Editing a minibinder against a Bradyrhizobium DUF982 protein

The target was a DUF982 domain-containing protein from Bradyrhizobium, or possibly one domain of it: MGWSAPFDTPIALPGRRELVTLRDAGAYIAALPTATQHRTEWQAAAEALLLVAEGGGDPMLARIGMMRALNAGKPAPVAEPRRKRARTYRLIR

The starting design was a 76-residue minibinder: MSKKEELRKAAEEFFAGDDSPIAKMIKSFILSNISSGNPEKRRDALEFAEIYLENYPGKSPEATRKFLSVMREVVQ

Folding the sequences together gives this model.
């Protein structure tokens, strides 16, 4: 029910901390610095939490939003594996 | 005027003009849990509100104190 709903898998945080429930995630967002909270990715995470907590949606939607926000400071995923593979194949000849 | 209605009005006043997803999330969390029949949810929500609202940007200390006062009455 609502904010007490657990994620299917706890969200791992840096420093060996975990977010187990929607409530844990909401508290995490609320504790972020104000400037961080205002970033687009954290606004989206909060919206996903709200949608699930109030609308009864799948907690996985909220988990995805949290993970996107947690990863927002990192480069776009997986472009390197594709480039690395292309180089490897050219060398095979 | 019931305590639940007072809580709802206080929350609407406190978050008035702030339609950000963060504000909506906090409002929902507080309203859902402060009026819960489960004492643990009420206590958790009050502790959360005391920490979060004290640092909430753009609100006067008076607005924060008023909202917390209403929450404390509902929680007891």
């Amino acid at each position: 029910m609502g904010w007490s709903a657990p994620f299917d898998t706890p969200i791992a945080l840096p420093g060996r901390r975990e977010l187990v429930t929607l409530r844990d995630a909401g508290a995490y967002i609320a504790a972020l610095p104000t400037a961080t909270q205002h970033r687009t990715e954290w606004q989206a995470a909060a919206e996903a939490l709200l949608l699930v907590a109030e609308g009864g949606g799948d907690p996985m939607l909220a988990r995805i939003g949290m993970m996107r926000a947690l990863n927002a400071g990192k480069p776009a995923p997986v472009a390197e594996p594709r480039r690395k593979r292309a180089r490897t194949y050219r060398l095979i000849r | 005027m019931s305590k639940k209605e007072e809580l709802r009005k206080a929350a609407e006043e406190f978050f008035a003009g702030d339609d950000s997803p963060i504000a909506k999330m906090i409002k929902s969390f507080i309203l859902s849990n402060i009026s819960s029949g489960n004492p643990e949810k009420r206590r958790d929500a009050l502790e959360f509100a005391e920490i979060y609202l004290e640092n909430y940007p753009g609100k006067s200390p008076e607005a924060t104190r008023k909202f917390l006062s209403v929450m404390r009455e509902v929680v007891q």

The site was mostly helical, with a largely nonpolar patch formed by target W3, G26, A27, I29, A30, A46, L49 and L50. Polar target residues, including R23, T34, Q43 and E54, lay alongside. The binder set its second helix, including P21, I22, M25, S28 and F29, against this surface, with F48 and Y52 contributing from its third helix.

Every structure and effect described here was computed, with interfaces judged from predictions and nothing measured. Each round edited the best binder so far, called the reference.

Round 1 made K41H+F48I in the third helix. Binder K41 had only grazed target M1 and S4, while F48 rested on target A27 and A30. The variant was predicted to bind more avidly than the starting design and became the reference. H41 lay against target R23 and hydrogen-bonded to it, and I48 kept the contact with target A27. Engaging the arginine plausibly helped, though this round could not separate the edits.

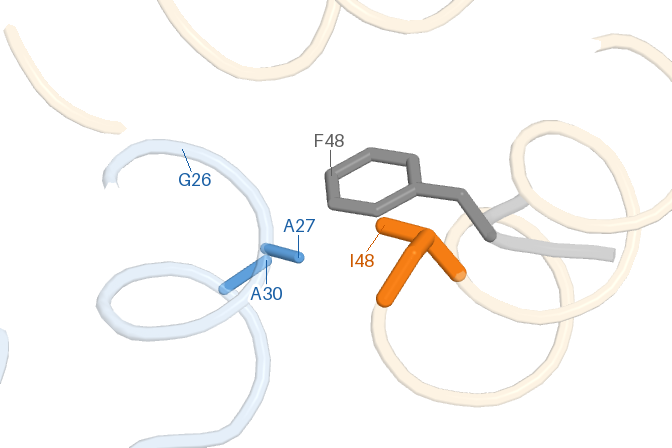
F48I beside target G26, A27 and A30, with the old side chain gray, the new one orange and target residues blue. Each close-up shows one of several predicted models, with close polar atoms joined by dashes; the text follows the consensus of the predictions, so the two can differ.

Round 2 tried M25E in the second helix, where the methionine nestled among target W3, G26, I29, A46, L49 and L50. The edit sharply lowered predicted affinity. The binder could no longer be placed reliably, probably because burying a carboxylate in this nonpolar pocket would strip away its water without offering a compensating charge.

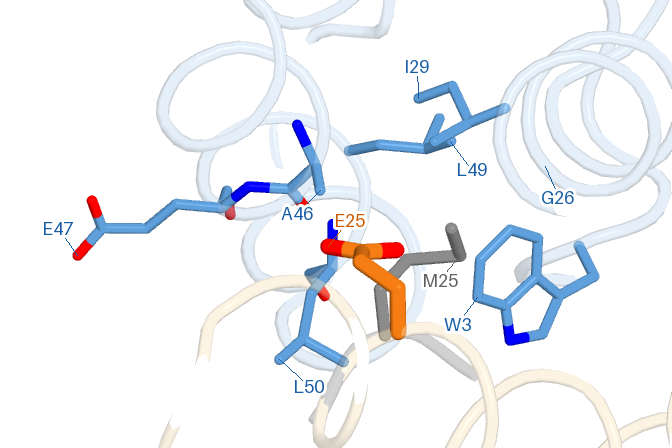
M25E laid onto the reference pose, among target W3, I29, A46, L49 and L50.

Round 3 combined M25R+I48F, replacing the same methionine and restoring phenylalanine where I48 touched target A27. The variant lost a great deal of computed affinity, and no dependable bound arrangement emerged. A positive charge seemed as unwelcome in the pocket as a negative one, although I48F may have contributed.

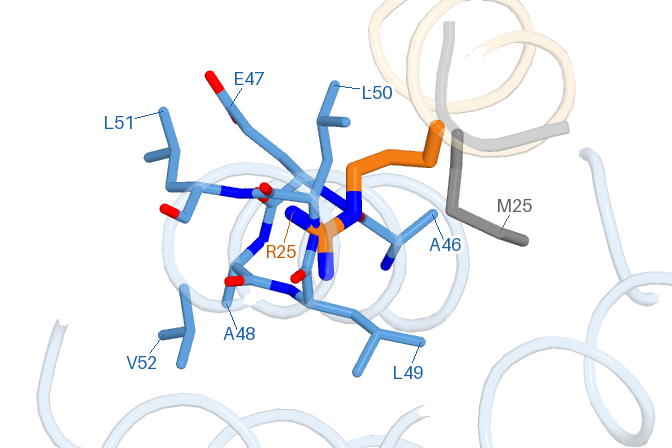
M25R laid onto the reference pose, near target A46, E47, L49 and L50.

Round 4 made Y52L+N55R in the third helix, where Y52 brushed target Q37 and N55 brushed target T34. When the pair was modeled, the complex was about as stable as before, and the reference stayed. L52 had no lasting partner, while R55 hydrogen-bonded to the backbone of target A31 and L32. Those bonds may simply have replaced bonds to water, or the edits may have offset each other.

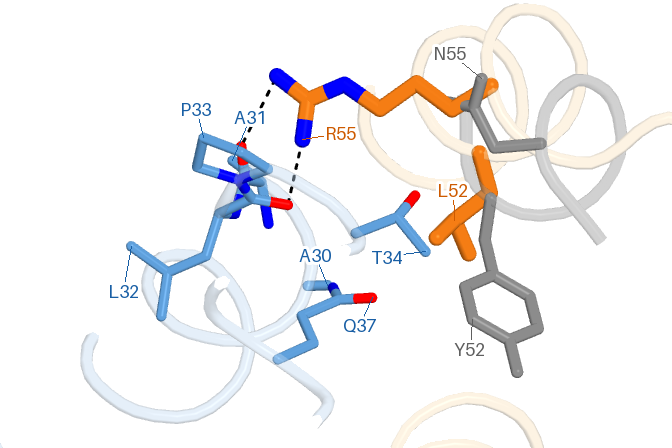
Y52L and N55R near target A31, L32, T34 and Q37.

Round 5 tested S20Q+M25I. Binder S20, in a loop, lightly touched target Q43, and M25 occupied its nonpolar pocket. Relative to the reference, the pair greatly weakened the predicted association, leaving the binder's placement uncertain. Isoleucine is nonpolar but shorter than methionine and branched near the backbone, so it may have fitted poorly. S20Q could also have played a part.

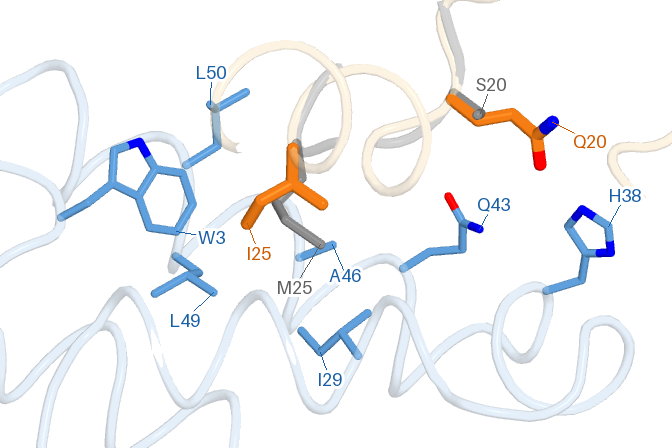
S20Q and M25I with target W3, I29, Q43, A46 and L49.

Round 6 made F29W in the second helix, where the phenylalanine met target W3, R23 and G26. This variant was expected to bind more avidly and became the reference. The tryptophan kept those partners, reached target A27 and hydrogen-bonded to the backbone of target R23. Its broader ring probably suited the surface left open by small target side chains, and its ring NH supplied a donor that phenylalanine lacks.

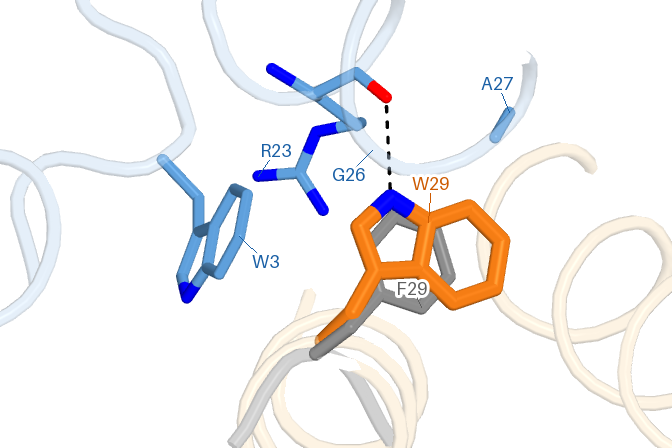
F29W against target W3, R23, G26 and A27.

Round 7 put M25F into the pocket lined by target W3, G26, I29, A46, L49 and L50. The edit lowered modeled affinity by a wide margin. F25 still met target W3, G26, I29 and A46 but missed both leucines. Being nonpolar was apparently not enough: a rigid ring may not follow the pocket as flexible methionine can.

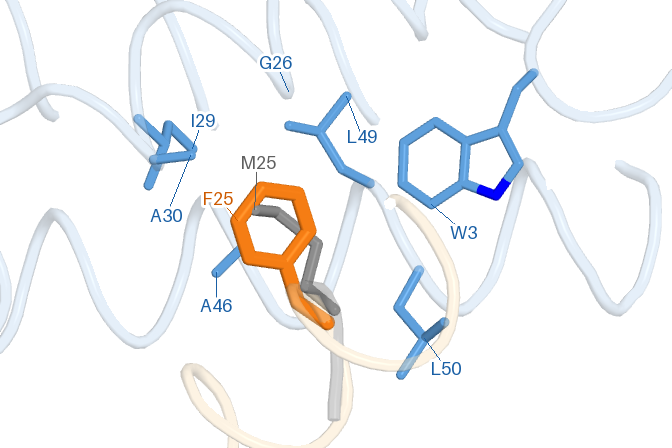
M25F among target W3, G26, I29, A46, L49 and L50.

Round 8 tried N33H, farther along the second helix, where the asparagine touched and hydrogen-bonded to target R23. The binder gained a great deal of predicted affinity, and the edit was carried forward. H33 lay against both target W3 and R23, without the earlier hydrogen bond. A flat ring touching both the tryptophan and the arginine was plausibly worth more than that bond.

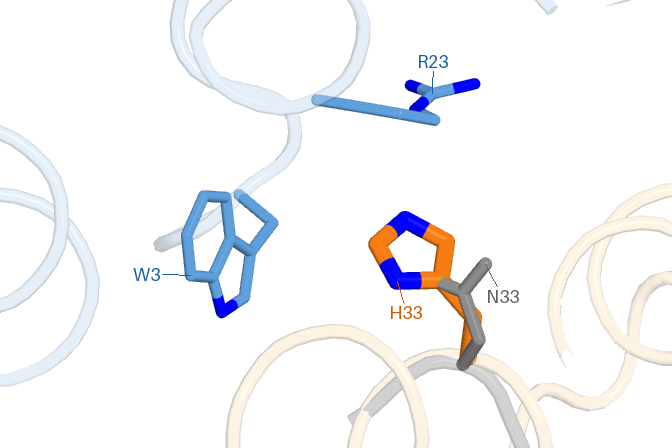
N33H beside target W3 and R23, with the old binder laid onto the new pose.

Round 9 paired M25R+S28A, changing the pocket methionine and a serine that hydrogen-bonded to target W3 and E54. In the model, the complex was severely destabilized and had no trustworthy pose. Charge in the pocket was again the likely problem, and any cost of removing the serine hydroxyl could not be separated from it.

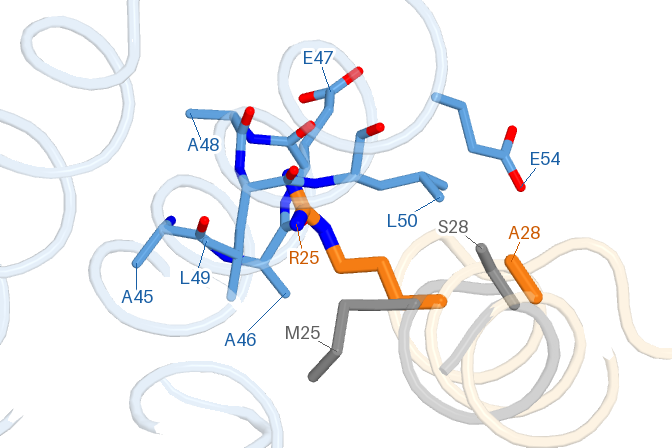
M25R and S28A laid onto the reference pose, near target A46, L49, L50 and E54.

Round 10 made I22Y+W29F. Binder I22 touched target Q37, Q43 and A46, while W29 covered target W3, R23, G26 and A27. Compared with the reference, the pair weakened the computed association. Y22 met target I29 and A30 and hydrogen-bonded to target Q37 and, through its own backbone, target Q43. F29 gave up target A27 and the backbone bond to target R23. Undoing round 6 could explain the loss, leaving the tyrosine's own effect unknown.

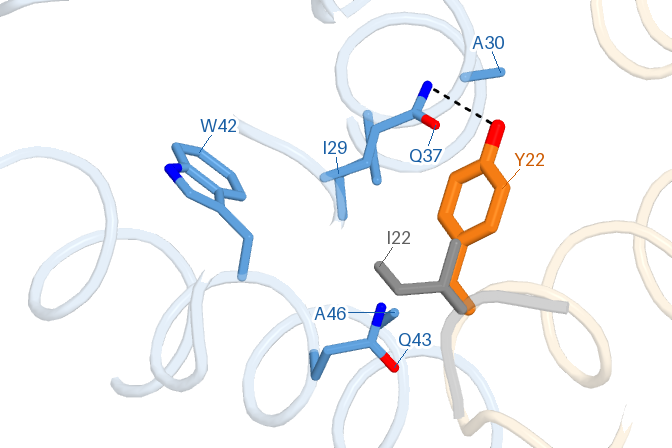
I22Y among target I29, A30, Q37, Q43 and A46.

Round 11 tested H41N+N55R. Binder H41 leaned on target R23, and N55 by now touched target T34 and hydrogen-bonded to the backbone of target A30 and L32. The variant was predicted to bind less avidly than the reference. N41 hydrogen-bonded to target R23, R55 bonded to the backbone of target A31 and L32, and binder Y56 left target T34 and Q37. Losing the histidine ring may have mattered, but neither edit was isolated.

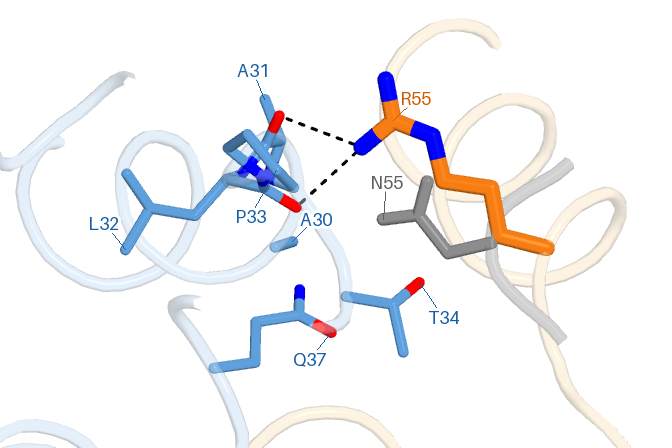
N55R near target A30, A31, L32 and T34.

Round 12 combined I26Y+W29G, where I26 touched target A30 and W29 spanned target W3, R23, G26 and A27. The edits cut expected affinity steeply. Y26 added hydrogen bonds to target Q37 and the backbone of target A30, but G29 merely skimmed target W3, and binder M25 lost the pocket leucines. Glycine removes the ring and tends to loosen helices, making it the likelier cause.

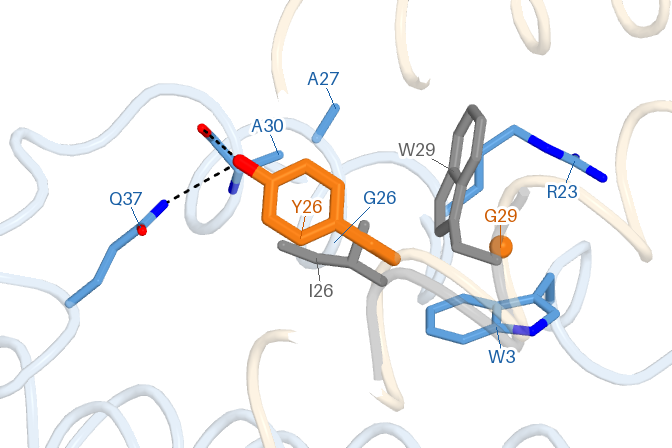
I26Y and W29G with target W3, R23, A27, A30 and Q37.

Round 13 made M25E+Y56M, replacing the pocket methionine and a loop tyrosine that touched target T34 and hydrogen-bonded to target Q37. The variant lost much of its predicted affinity and could not be positioned with confidence. M25E alone had done the same, so buried charge was probably explanation enough.

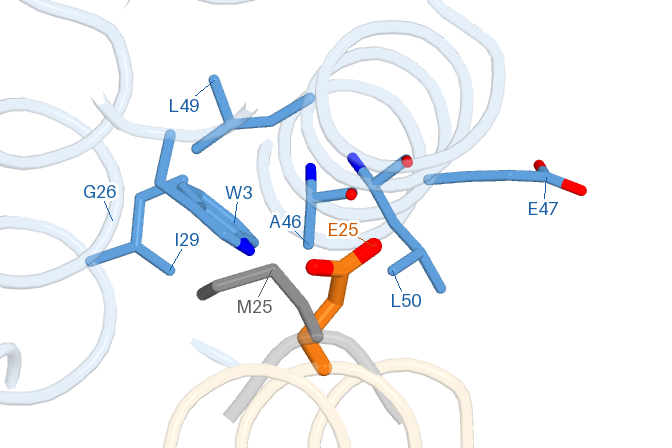
M25E laid onto the reference pose, with target W3, G26, I29, A46 and L50.

Round 14 tried H41K, restoring the original lysine where histidine lay against target R23. When this was modeled, the complex was strongly destabilized. K41 made only glancing contact with target S4 and R23, and binder I48 lost target A30. Lysine likely suffered both from lacking a ring and from bringing positive charge near the arginine. This suggested that K41H had helped in round 1.

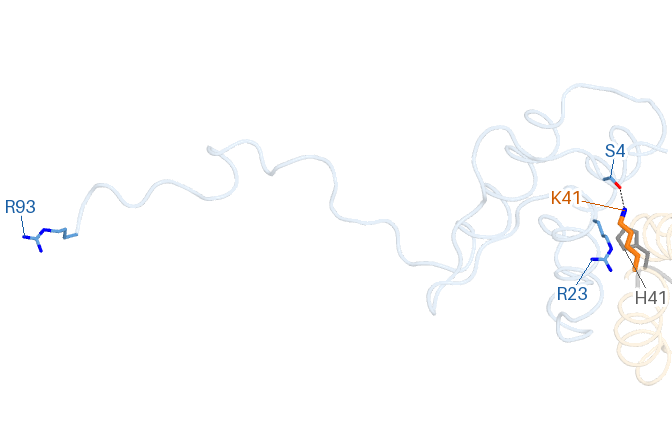
H41K near target S4, R23 and R93.

Round 15 paired S28E+I48L. Binder S28 hydrogen-bonded to target W3 and E54, and I48 sat on target A27 and A30. Against the reference, the pair greatly weakened the modeled association. L48 kept both alanines, whereas E28 lost the serine's bonds and pressed against target L50 and E54. Repulsion between the glutamates was the most plausible cause, though I48L was not tested alone.

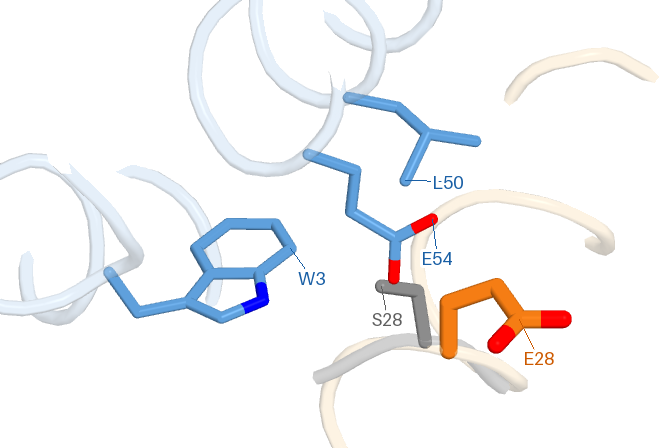
S28E beside target W3, L50 and E54.

Round 16 made H41E, again replacing the histidine that rested on target R23. The variant was expected to bind less avidly than the reference, even though E41 formed a salt bridge with that arginine. The loss was smaller than with lysine, consistent with charge mattering here, but the histidine ring seemed to offer a fit that opposite charge could not replace.

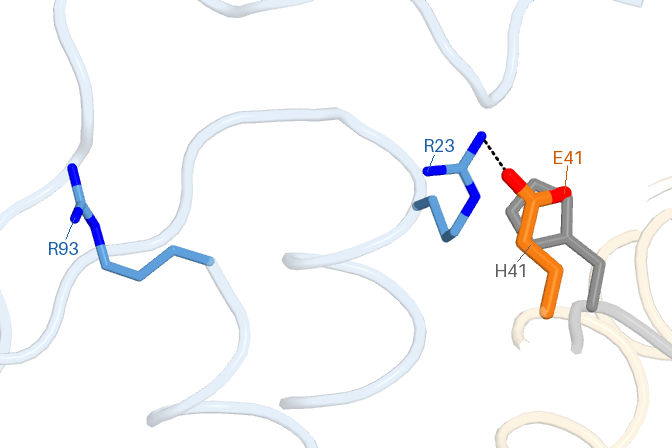
H41E near target R23 and R93.

Round 17 tested E40D+Y56L. Binder E40, in the third helix, had no consistent target partner, while Y56 met target T34 and Q37. The pair lowered computed affinity substantially. Neither new residue held a contact with the target. The contacts did not settle which edit was responsible; aspartate favors helices less than glutamate does, so an effect within the binder was possible.

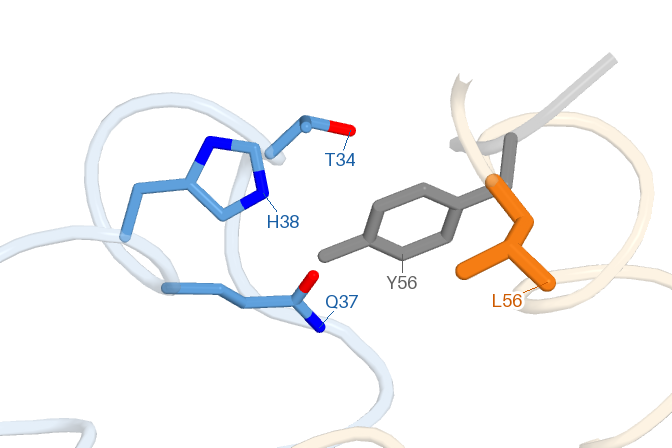
Y56L near target T34, Q37 and H38.

Round 18 made K24D in the second helix, where the lysine only grazed target L50. The binder suffered a large loss of predicted affinity. D24 grazed the same leucine, so its direct contacts explained little. Aspartate might have unsettled the helix or placed unfavorable charge in the neighborhood of target E47 and E54.

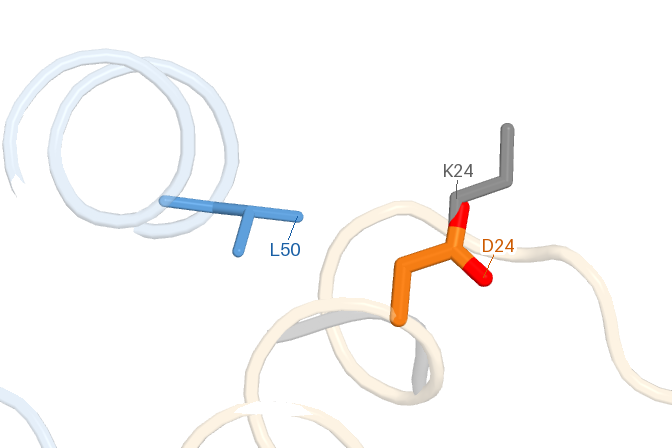
K24D beside target L50.

Round 19 combined the loop edits S20T+Y56T. Binder S20 had no persistent target contact at this point, while Y56 touched target T34 and hydrogen-bonded to target Q37. In the model, the complex was stabilized, and the variant became the reference. T20 brushed target Q43 and T56 had no regular partner, but binder I22 gained contacts with target I29 and W42 and a bond from its backbone to target Q43. The loops may have let the second helix seat more snugly. Neither edit could be credited alone, but the tyrosine's contacts were evidently dispensable here.

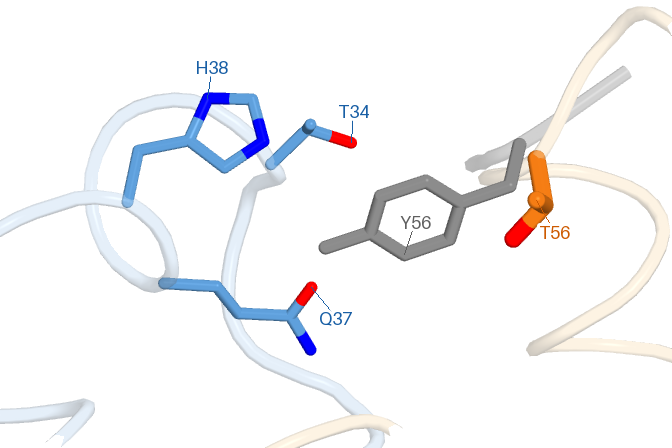
Y56T near target T34, Q37 and H38.

The best design overall carried S20T+F29W+N33H+K41H+F48I+Y56T and was predicted to bind far better than the start, with a confidently modeled interface. Its sequence was: MSKKEELRKAAEEFFAGDDTPIAKMIKSWILSHISSGNPEHRRDALEIAEIYLENTPGKSPEATRKFLSVMREVVQ

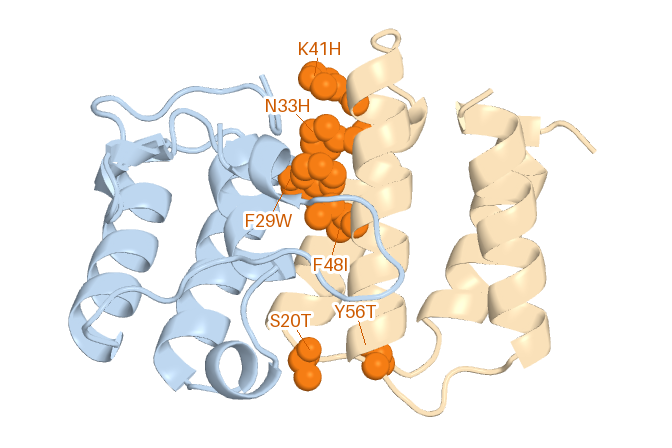
The whole final complex, with the target pale blue, the binder pale orange and side chains that differ from the start as orange spheres.

For this target, the predictions favored a binder helix anchored by flexible, nonpolar M25 in the pocket of target W3, G26, I29, A46, L49 and L50. They also favored rings around target R23: a broad tryptophan at binder position 29, able to bond to the target backbone, and histidines at binder positions 33 and 41. The favored design kept small, polar S28 for hydrogen bonds to target W3 and E54. Binder P21, I22, I26 and I48 supplied further nonpolar contact, and I51 met target R85, though none of these was tested alone.

The predictions argued against charge or a rigid ring at binder position 25, lysine or glutamate at 41, and aspartate at 24. With less certainty, because the edits came in pairs, they also disfavored isoleucine at binder position 25, glycine at 29 and an acid at 28 facing target E54. New hydrogen bonds or salt bridges did not reliably raise predicted affinity; the clearest gains came from rings that fitted more of the target's surface.